# Changing a minibinder's side chains against an FCP1 homology domain protein

The target was an FCP1 homology domain-containing protein from Flavobacteriaceae, possibly represented by just one domain.

Target sequence: MLILLDIDGVMVPAASWKRPEFENDGFPRFSRRAVFSLQKIISETGADILLTTSHKSSYSISEWKKIFSARGFQNLNIKRLNKNINNLNRREEIMKWVNKGNENSFVIIDDDKTLNNLPYNIKSKLVQPSATVGLNDELADSAIKILKSSERIAS

Starting minibinder, 88 residues: MTREERIAALKARAGEIAAEGRKEYRQYRRAGDRRLARLARRLIRLQRRAVRGEGVEEAIRAFKDAMKNVPELADLAWMMFLVITKMQ

The two are predicted to dock like this:
């Protein structure tokens, strides 16, 4: 089970380009609501994280683990999409990953509006927060349902 | 929105951020803070080059360092970091 996780507009709600509050490590604070919501999804599903954020290649995996650990996520298995060297939009990056056939049980948690154009069978796996609100409890419940439904199909 | 339109919008936003950076540079220069003025100028140059695809990794390292270690320039560095990473 994989969570395709964006950060901006998901873990770090934002209006426009305003600076969020920063932690001592120099990375933005996650909203408390988003932290609680993501912890719930991981706790109930055991899902690993696949980072889709535009920042994914700006930090090493070890740095990402430290960033998440400082924000209440110990011992995560963190992976990331490949570096975006061809200026793909979010929909294109996700479809490239899907077309490799790497995982059947996943959820996409991302505010990006290009995802509205995903094919129906992939769009049904999308949980799309409002960028100014971010991930919340209701969206966490939807993500858990999506992850668990995908796993049962394989049986 | 086309890829070309998206990149053009990000370039325009980078121009706005550079204008804010020049205001901060002038403020620190007038205040006699040579260290902050020099750092602001360096960030502006690095963003301009990175918009052209030049020295992107060096620019990102400098933005991250300023975000962590230079509170007076952290807002500027964050905006530069965000726009440049979205252009990649």
């Amino acid at each position: 089970m994989l969570i395709l996780l964006d950060i901006d507009g998901v873990m770090v709600p934002a209006a426009s380009w305003k600076r969020p509050e920063f932690e001592n490590d120099g990375f933005p604070r996650f909203s408390r609501r988003a932290v609680f919501s993501l912890q719930k999804i991981i706790s109930e599903t055991g899902a690993d994280i696949l980072l889709t954020t535009s920042h994914k290649s700006s930090y090493s995996i070890s740095e990402w683990k430290k960033i998440f650990s400082a924000r209440g996520f110990q011992n995560l298995n963190i992976k990331r999409l490949n570096k975006n060297i061809n200026n793909l939009n979010r929909r294109e990056e996700i479809m490239k990953w899907v077309n490799k056939g790497n995982e059947n049980s996943f959820v996409i948690i991302d505010d990006d509006k290009t995802l509205n154009n995903l094919p129906y069978n992939i769009k049904s796996k999308l949980v799309q927060p409002s960028a100014t609100v971010g991930l919340n409890d209701e969206l966490a419940d939807s993500a858990i349902k999506i992850l668990k439904s995908s796993e049962r199909i394989a049986s | 929105m086309t890829r070309e339109e998206r990149i053009a919008a990000l370039k325009a936003r980078a121009g706005e951020i550079a204008a804010e950076g020049r205001k901060e540079y002038r403020q620190y220069r007038r205040a006699g803070d040579r260290r902050l003025a020099r750092l602001a100028r360096r960030l502006i140059r690095l963003q301009r080059r990175a918009v052209r695809g030049e020295g992107v990794e060096e620019a990102i390292r400098a933005f991250k360092d300023a975000m962590k270690n230079v509170p007076e320039l952290a807002d500027l560095a964050w905006m530069m970091f965000l726009v440049i990473t979205k252009m990649q």

The site lay mostly on target loops: one from Arg19 to Pro28, mixing charged residues with prolines and phenylalanines, one from Ser54 to Tyr59, and an asparagine-rich stretch around Asn87. The binder faced them with helices 1, 3 and 4.

All structures and outcomes here were computed rather than measured, so every effect on binding is a prediction. Each design was built from, and compared with, the best one so far, called the parent sequence.

## Asp75 to Tyr and Gln88 to Ser

The first design changed binder Asp75 to Tyr and Gln88 to Ser. Asp75, on helix 4, had formed a salt bridge with target Arg19, while the terminal Gln88 only grazed target Asn84 and Asn87. Judged against the parent sequence, the pair conferred greatly improved predicted binding, and both changes were kept.

Tyr75 lay against target Arg19 and Pro20, while Ser88 remained peripheral. Binder Met67 reached target Gly26, and binder Lys86 paired with target Asp8. Binder Trp78 lost target Pro20, and binder Thr85 traded its hydrogen bond to target His55 for packing. An aromatic ring may suit the flat arginine and proline surfaces better than a small acid does, although neither change was tested alone.

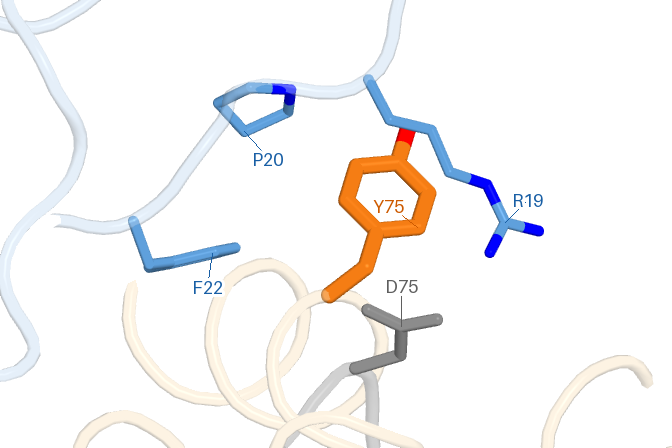
Asp75 to Tyr beside target Arg19, Pro20 and Phe22, with the old side chain gray, the new one orange and target residues blue. Each close-up shows one of several predicted models, with close polar atoms joined by dashes; the description keeps to bonds found in a majority of the models.

## Leu82 to Lys

Binder Leu82, on helix 4, rested against target Asp8 in the parent sequence and was changed to Lys. The prediction for this change was an improvement, and it was carried forward.

Lys82 packed against target His55, which also gained contact with binder Trp78 and regained its hydrogen bond with binder Thr85. Binder Arg3 lost a hydrogen bond to the target Asn87 backbone, and binder Lys86 lost its salt bridge. Lysine plausibly suited these polar surroundings better than leucine, though it formed no salt bridge with target Asp8.

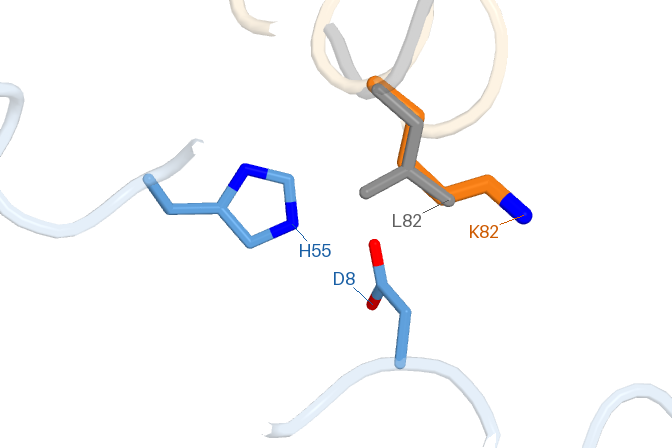
Leu82 to Lys, with target Asp8 and His55.

## Phe81 to Tyr

Binder Phe81, on helix 4, nestled against target His55, Ser58 and Tyr59. With Phe81 changed to Tyr, predicted binding weakened sharply, so Phe stayed.

Tyr81 hydrogen-bonded to target His55 and Ser58 but no longer touched Tyr59, and binder Thr85 lost its bond to His55. Accommodating the hydroxyl probably displaced a well-seated ring. New hydrogen bonds need not repay the contacts they disrupt.

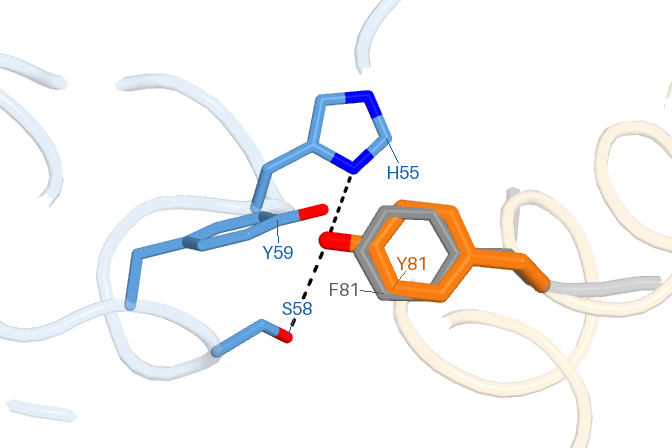
Phe81 to Tyr, with target His55, Ser58 and Tyr59.

## Thr85 to Asn

One turn along helix 4, binder Thr85 hydrogen-bonded to target Ser54 and His55. The Thr85 to Asn variant was predicted to bind more avidly than the parent sequence, and replaced it.

Asn85 packed against target Ser54 and His55 and hydrogen-bonded to His55 and Ser58. Its amide reaches farther than threonine's hydroxyl, which likely let it bridge this loop while leaving binder Phe81 in place.

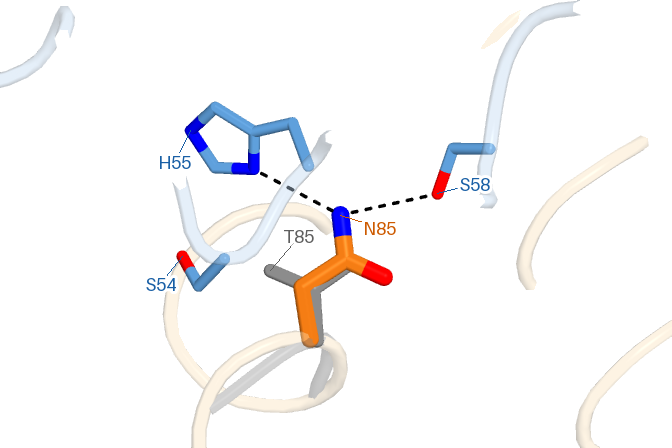
Thr85 to Asn, with target Ser54, His55 and Ser58.

## Lys68 to Tyr

Binder Lys68, on helix 3, lay along target Asp25 and Gly26. Compared with the parent sequence, Lys68 to Tyr gave greatly diminished predicted binding and was dropped.

The variant could not be placed reliably on the target, so its contacts were unknown. A bulky neutral ring may fit poorly where a flexible, positive chain had met an acidic turn.

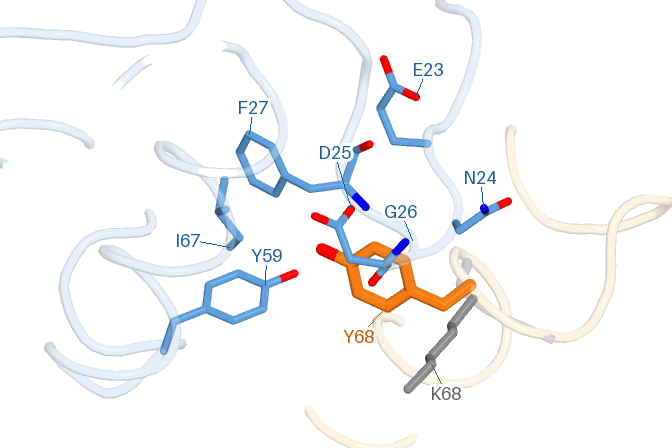
Lys68 to Tyr, overlaid on the parent's pose, with target residues including Asn24, Asp25, Gly26 and Phe27.

## Tyr75 to Phe

Changing binder Tyr75 to Phe removed the hydroxyl from the ring covering target Arg19 and Pro20. The computed result was neutral, and Tyr was retained.

Phe75 touched the same two residues, suggesting that the ring mattered more here than the hydroxyl.

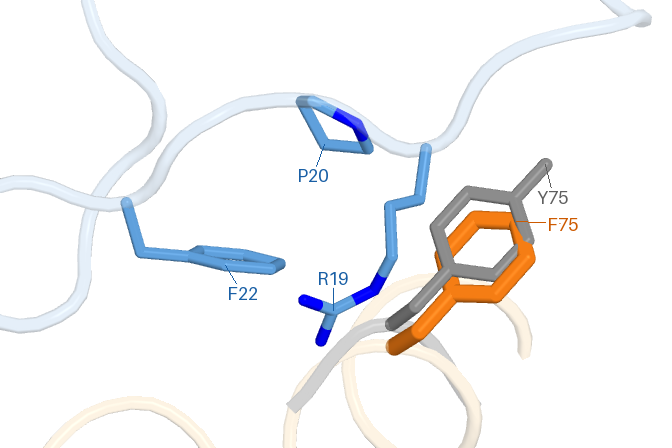
Tyr75 to Phe, with target Arg19, Pro20 and Phe22.

## Gln47 to Leu

Binder Gln47, on helix 2, had no consistent contact with the target. With Gln47 changed to Leu, predicted binding held steady, and the parent sequence stood.

Leu47 found no partner either, so its added hydrophobic surface presumably offered the interface nothing.

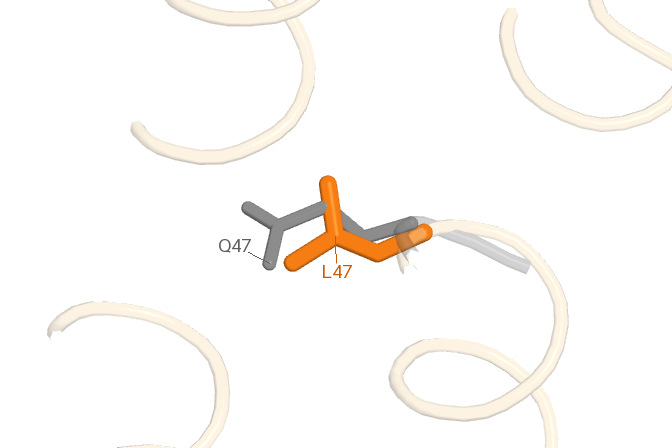
Gln47 to Leu, with no target residue near enough to draw.

## Lys64 to Val and Lys82 to Arg

This design changed binder Lys64 to Val and Lys82 to Arg. Lys64, on helix 3, had hydrogen-bonded to the target Ser58 backbone and leaned on target Tyr59, while Lys82 touched target His55. The variant was expected to bind less avidly than the parent sequence and was set aside.

Val64 still met Tyr59 but lost the hydrogen bond. Arg82 kept His55 and added a salt bridge to target Asp8, and binder Glu57 formed another with target Lys83. The lost backbone bond may have outweighed both bridges, but the two changes could not be judged separately.

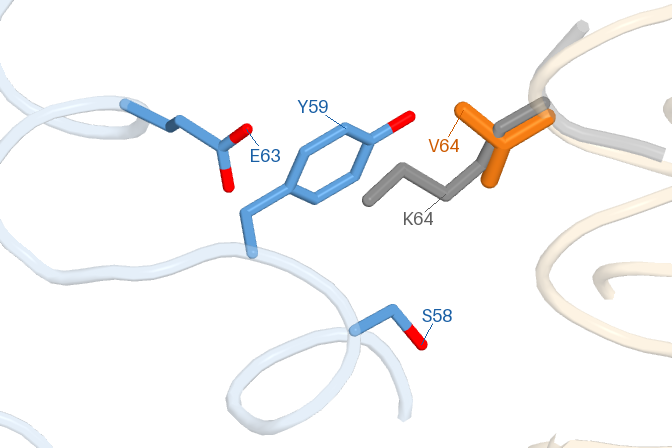
Lys64 to Val, with target Ser58, Tyr59 and Glu63.

## Ala74 to Val

Binder Ala74, on helix 4, touched target Phe22. Judged against the parent sequence, Ala74 to Val made no appreciable difference to predicted binding and was not adopted.

Val74 kept that contact and binder Tyr75 also reached Phe22, but binder Lys68 lost target Gly26 and binder Trp78 lost target Pro20. The gains and losses may have cancelled.

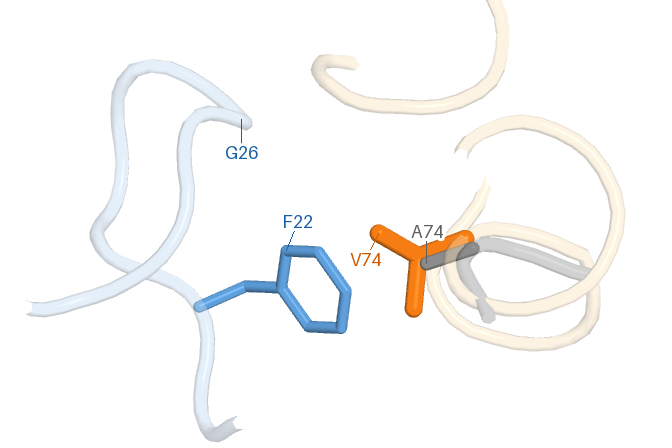
Ala74 to Val, with target Phe22 and Gly26.

## Ala74 to Glu

Changing binder Ala74 to Glu put a charged side chain where a methyl group had met target Phe22. In summary, the change was predicted to be neutral, and Ala remained.

Glu74 still rested on Phe22, while binder Lys68 again lost target Gly26. Glutamate's methylene groups could have supplied the packing, leaving its charge in solvent.

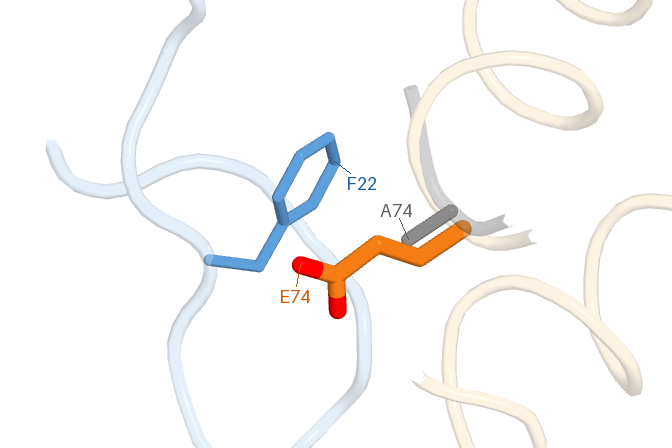
Ala74 to Glu, with target Phe22.

## Ile60 to Val

Binder Ile60, on helix 3, only brushed target Ser58. With Ile60 shortened to Val, modelled binding stayed level, and the change was not kept.

Val60 remained just as marginal, which probably explains the tolerance. A backbone hydrogen bond appeared between binder Ser88 and target Asn87 without evident benefit.

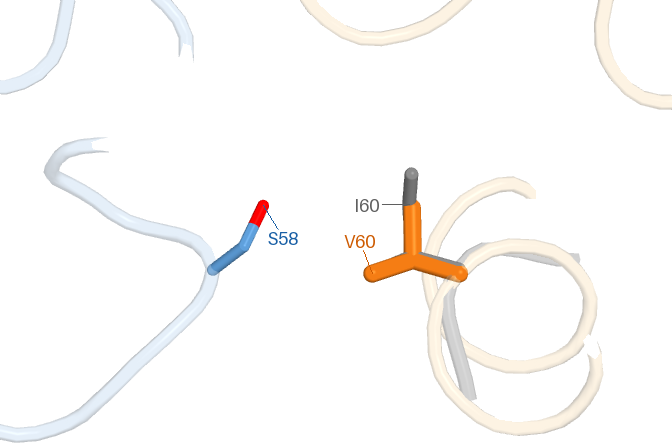
Ile60 to Val, with target Ser58.

## Lys64 to Ile and Lys68 to Gln

Two changes on binder helix 3 came together, Lys64 to Ile and Lys68 to Gln. The first lysine had engaged target Ser58 and Tyr59, and the second target Asp25 and Gly26. The variant was predicted to bind far less avidly than the parent sequence and was discarded.

No dependable bound arrangement emerged, and neither change could be blamed alone. Every design that replaced either lysine had fared worse, suggesting that this edge favors long, positive side chains.

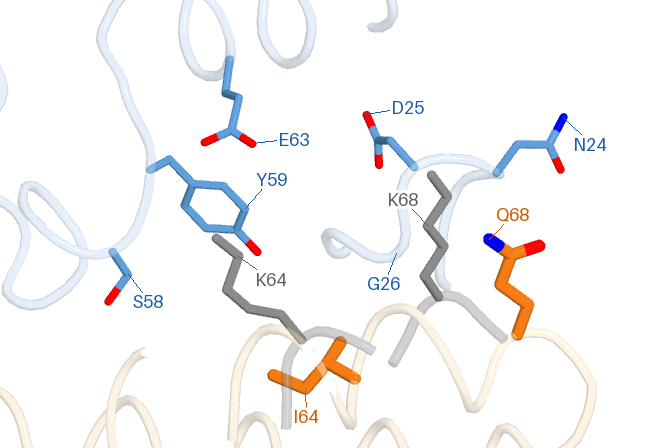
Lys64 to Ile and Lys68 to Gln, overlaid on the parent's pose, with target residues including Asp25, Gly26, Ser58 and Tyr59.

## Ser88 to Asn

The binder's last residue, Ser88, made glancing contact with target Asn84 and Asn87. Relative to the parent sequence, Ser88 to Asn left predicted binding essentially unchanged, so Ser stayed.

Asn88 skimmed only Asn84, consistent with a chain end that contributed little.

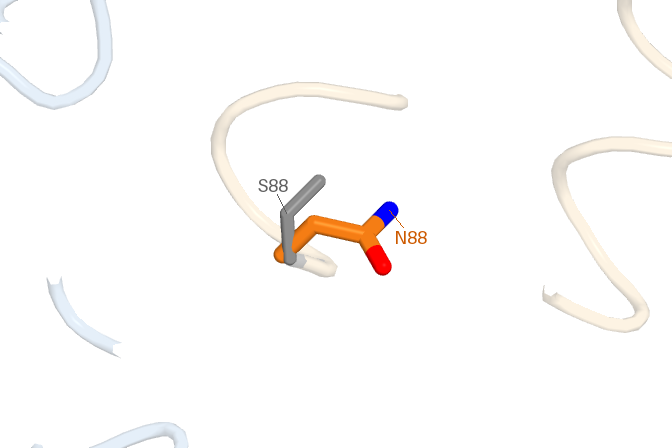
Ser88 to Asn, with no target residue close enough to show.

## Ala19 to Arg

Binder Ala19, on helix 1, made no lasting target contact and was changed to Arg. The predicted effect was neutral, and the parent sequence was retained.

Even the much longer side chain found no steady partner, so its charge was probably too remote to matter.

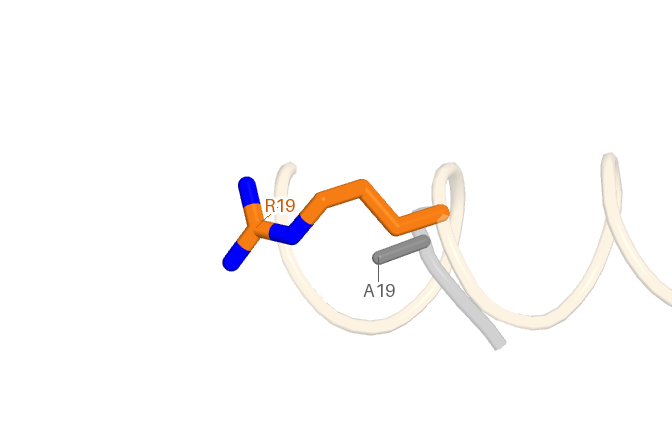
Ala19 to Arg on the binder, with no target residue within drawing range.

## Ala74 to Phe and Lys86 to Arg

On binder helix 4, Ala74 was changed to Phe and Lys86 to Arg. Ala74 had touched target Phe22, while Lys86 sat at the fringe of target Ser54 and Asn87. Against the parent sequence, the pair conferred much weaker predicted binding and was rejected.

The modelled complex was too uncertain for contacts to explain this. Since position 74 had accepted Val and Glu, a phenyl ring may have exceeded the available room, though Arg86 could also have been responsible.

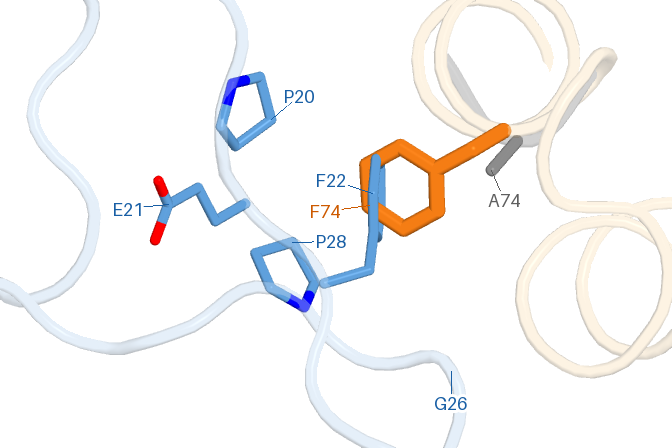
Ala74 to Phe, overlaid on the parent's pose, with target Pro20, Glu21, Phe22, Gly26 and Pro28.

## The resulting design

The best design combined Asp75 to Tyr, Leu82 to Lys, Thr85 to Asn and Gln88 to Ser. It was predicted to bind far better than the start, through a confidently modelled interface.

Final sequence: MTREERIAALKARAGEIAAEGRKEYRQYRRAGDRRLARLARRLIRLQRRAVRGEGVEEAIRAFKDAMKNVPELAYLAWMMFKVINKMS

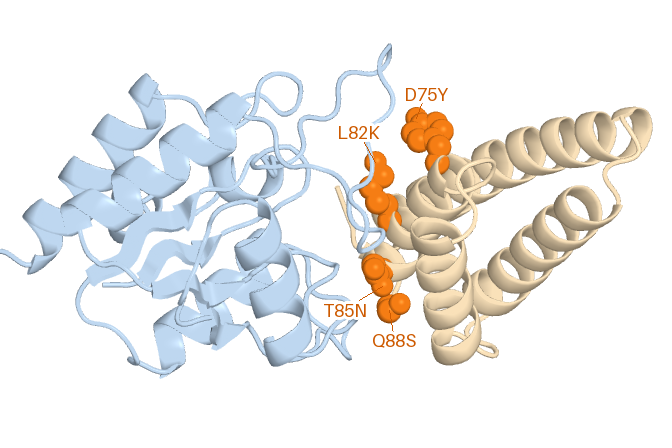
The whole final complex, with the target pale blue, the binder pale orange and side chains that differ from the start as orange spheres.

## What this target wants from a binder

The predictions favor an aromatic face on binder helix 4. Tyr or Phe at 75 covered target Arg19 and Pro20, and Phe81 fitted against target His55, Ser58 and Tyr59. Between them Trp78, which was never varied, spanned target Pro20, Phe22, Phe27, Pro28 and His55. Beside this core they favor polar side chains with some reach: Lys82 against target His55, and Asn85 bonding to target His55 and Ser58.

On binder helix 3, they favor keeping Lys64 at the target Ser58 backbone and Lys68 at the target Asp25 turn. Binder Arg6 and Met87 added hydrogen bonds to target Asn87, though their importance went untested.

The predictions argue against Tyr at binder position 81, against replacing those two helix 3 lysines and, less certainly, against a large ring at 74, where Ala, Val and Glu served about equally. The changes tried at the remote or peripheral positions 19, 47 and 60, and at 88 alone, offered no predicted gain.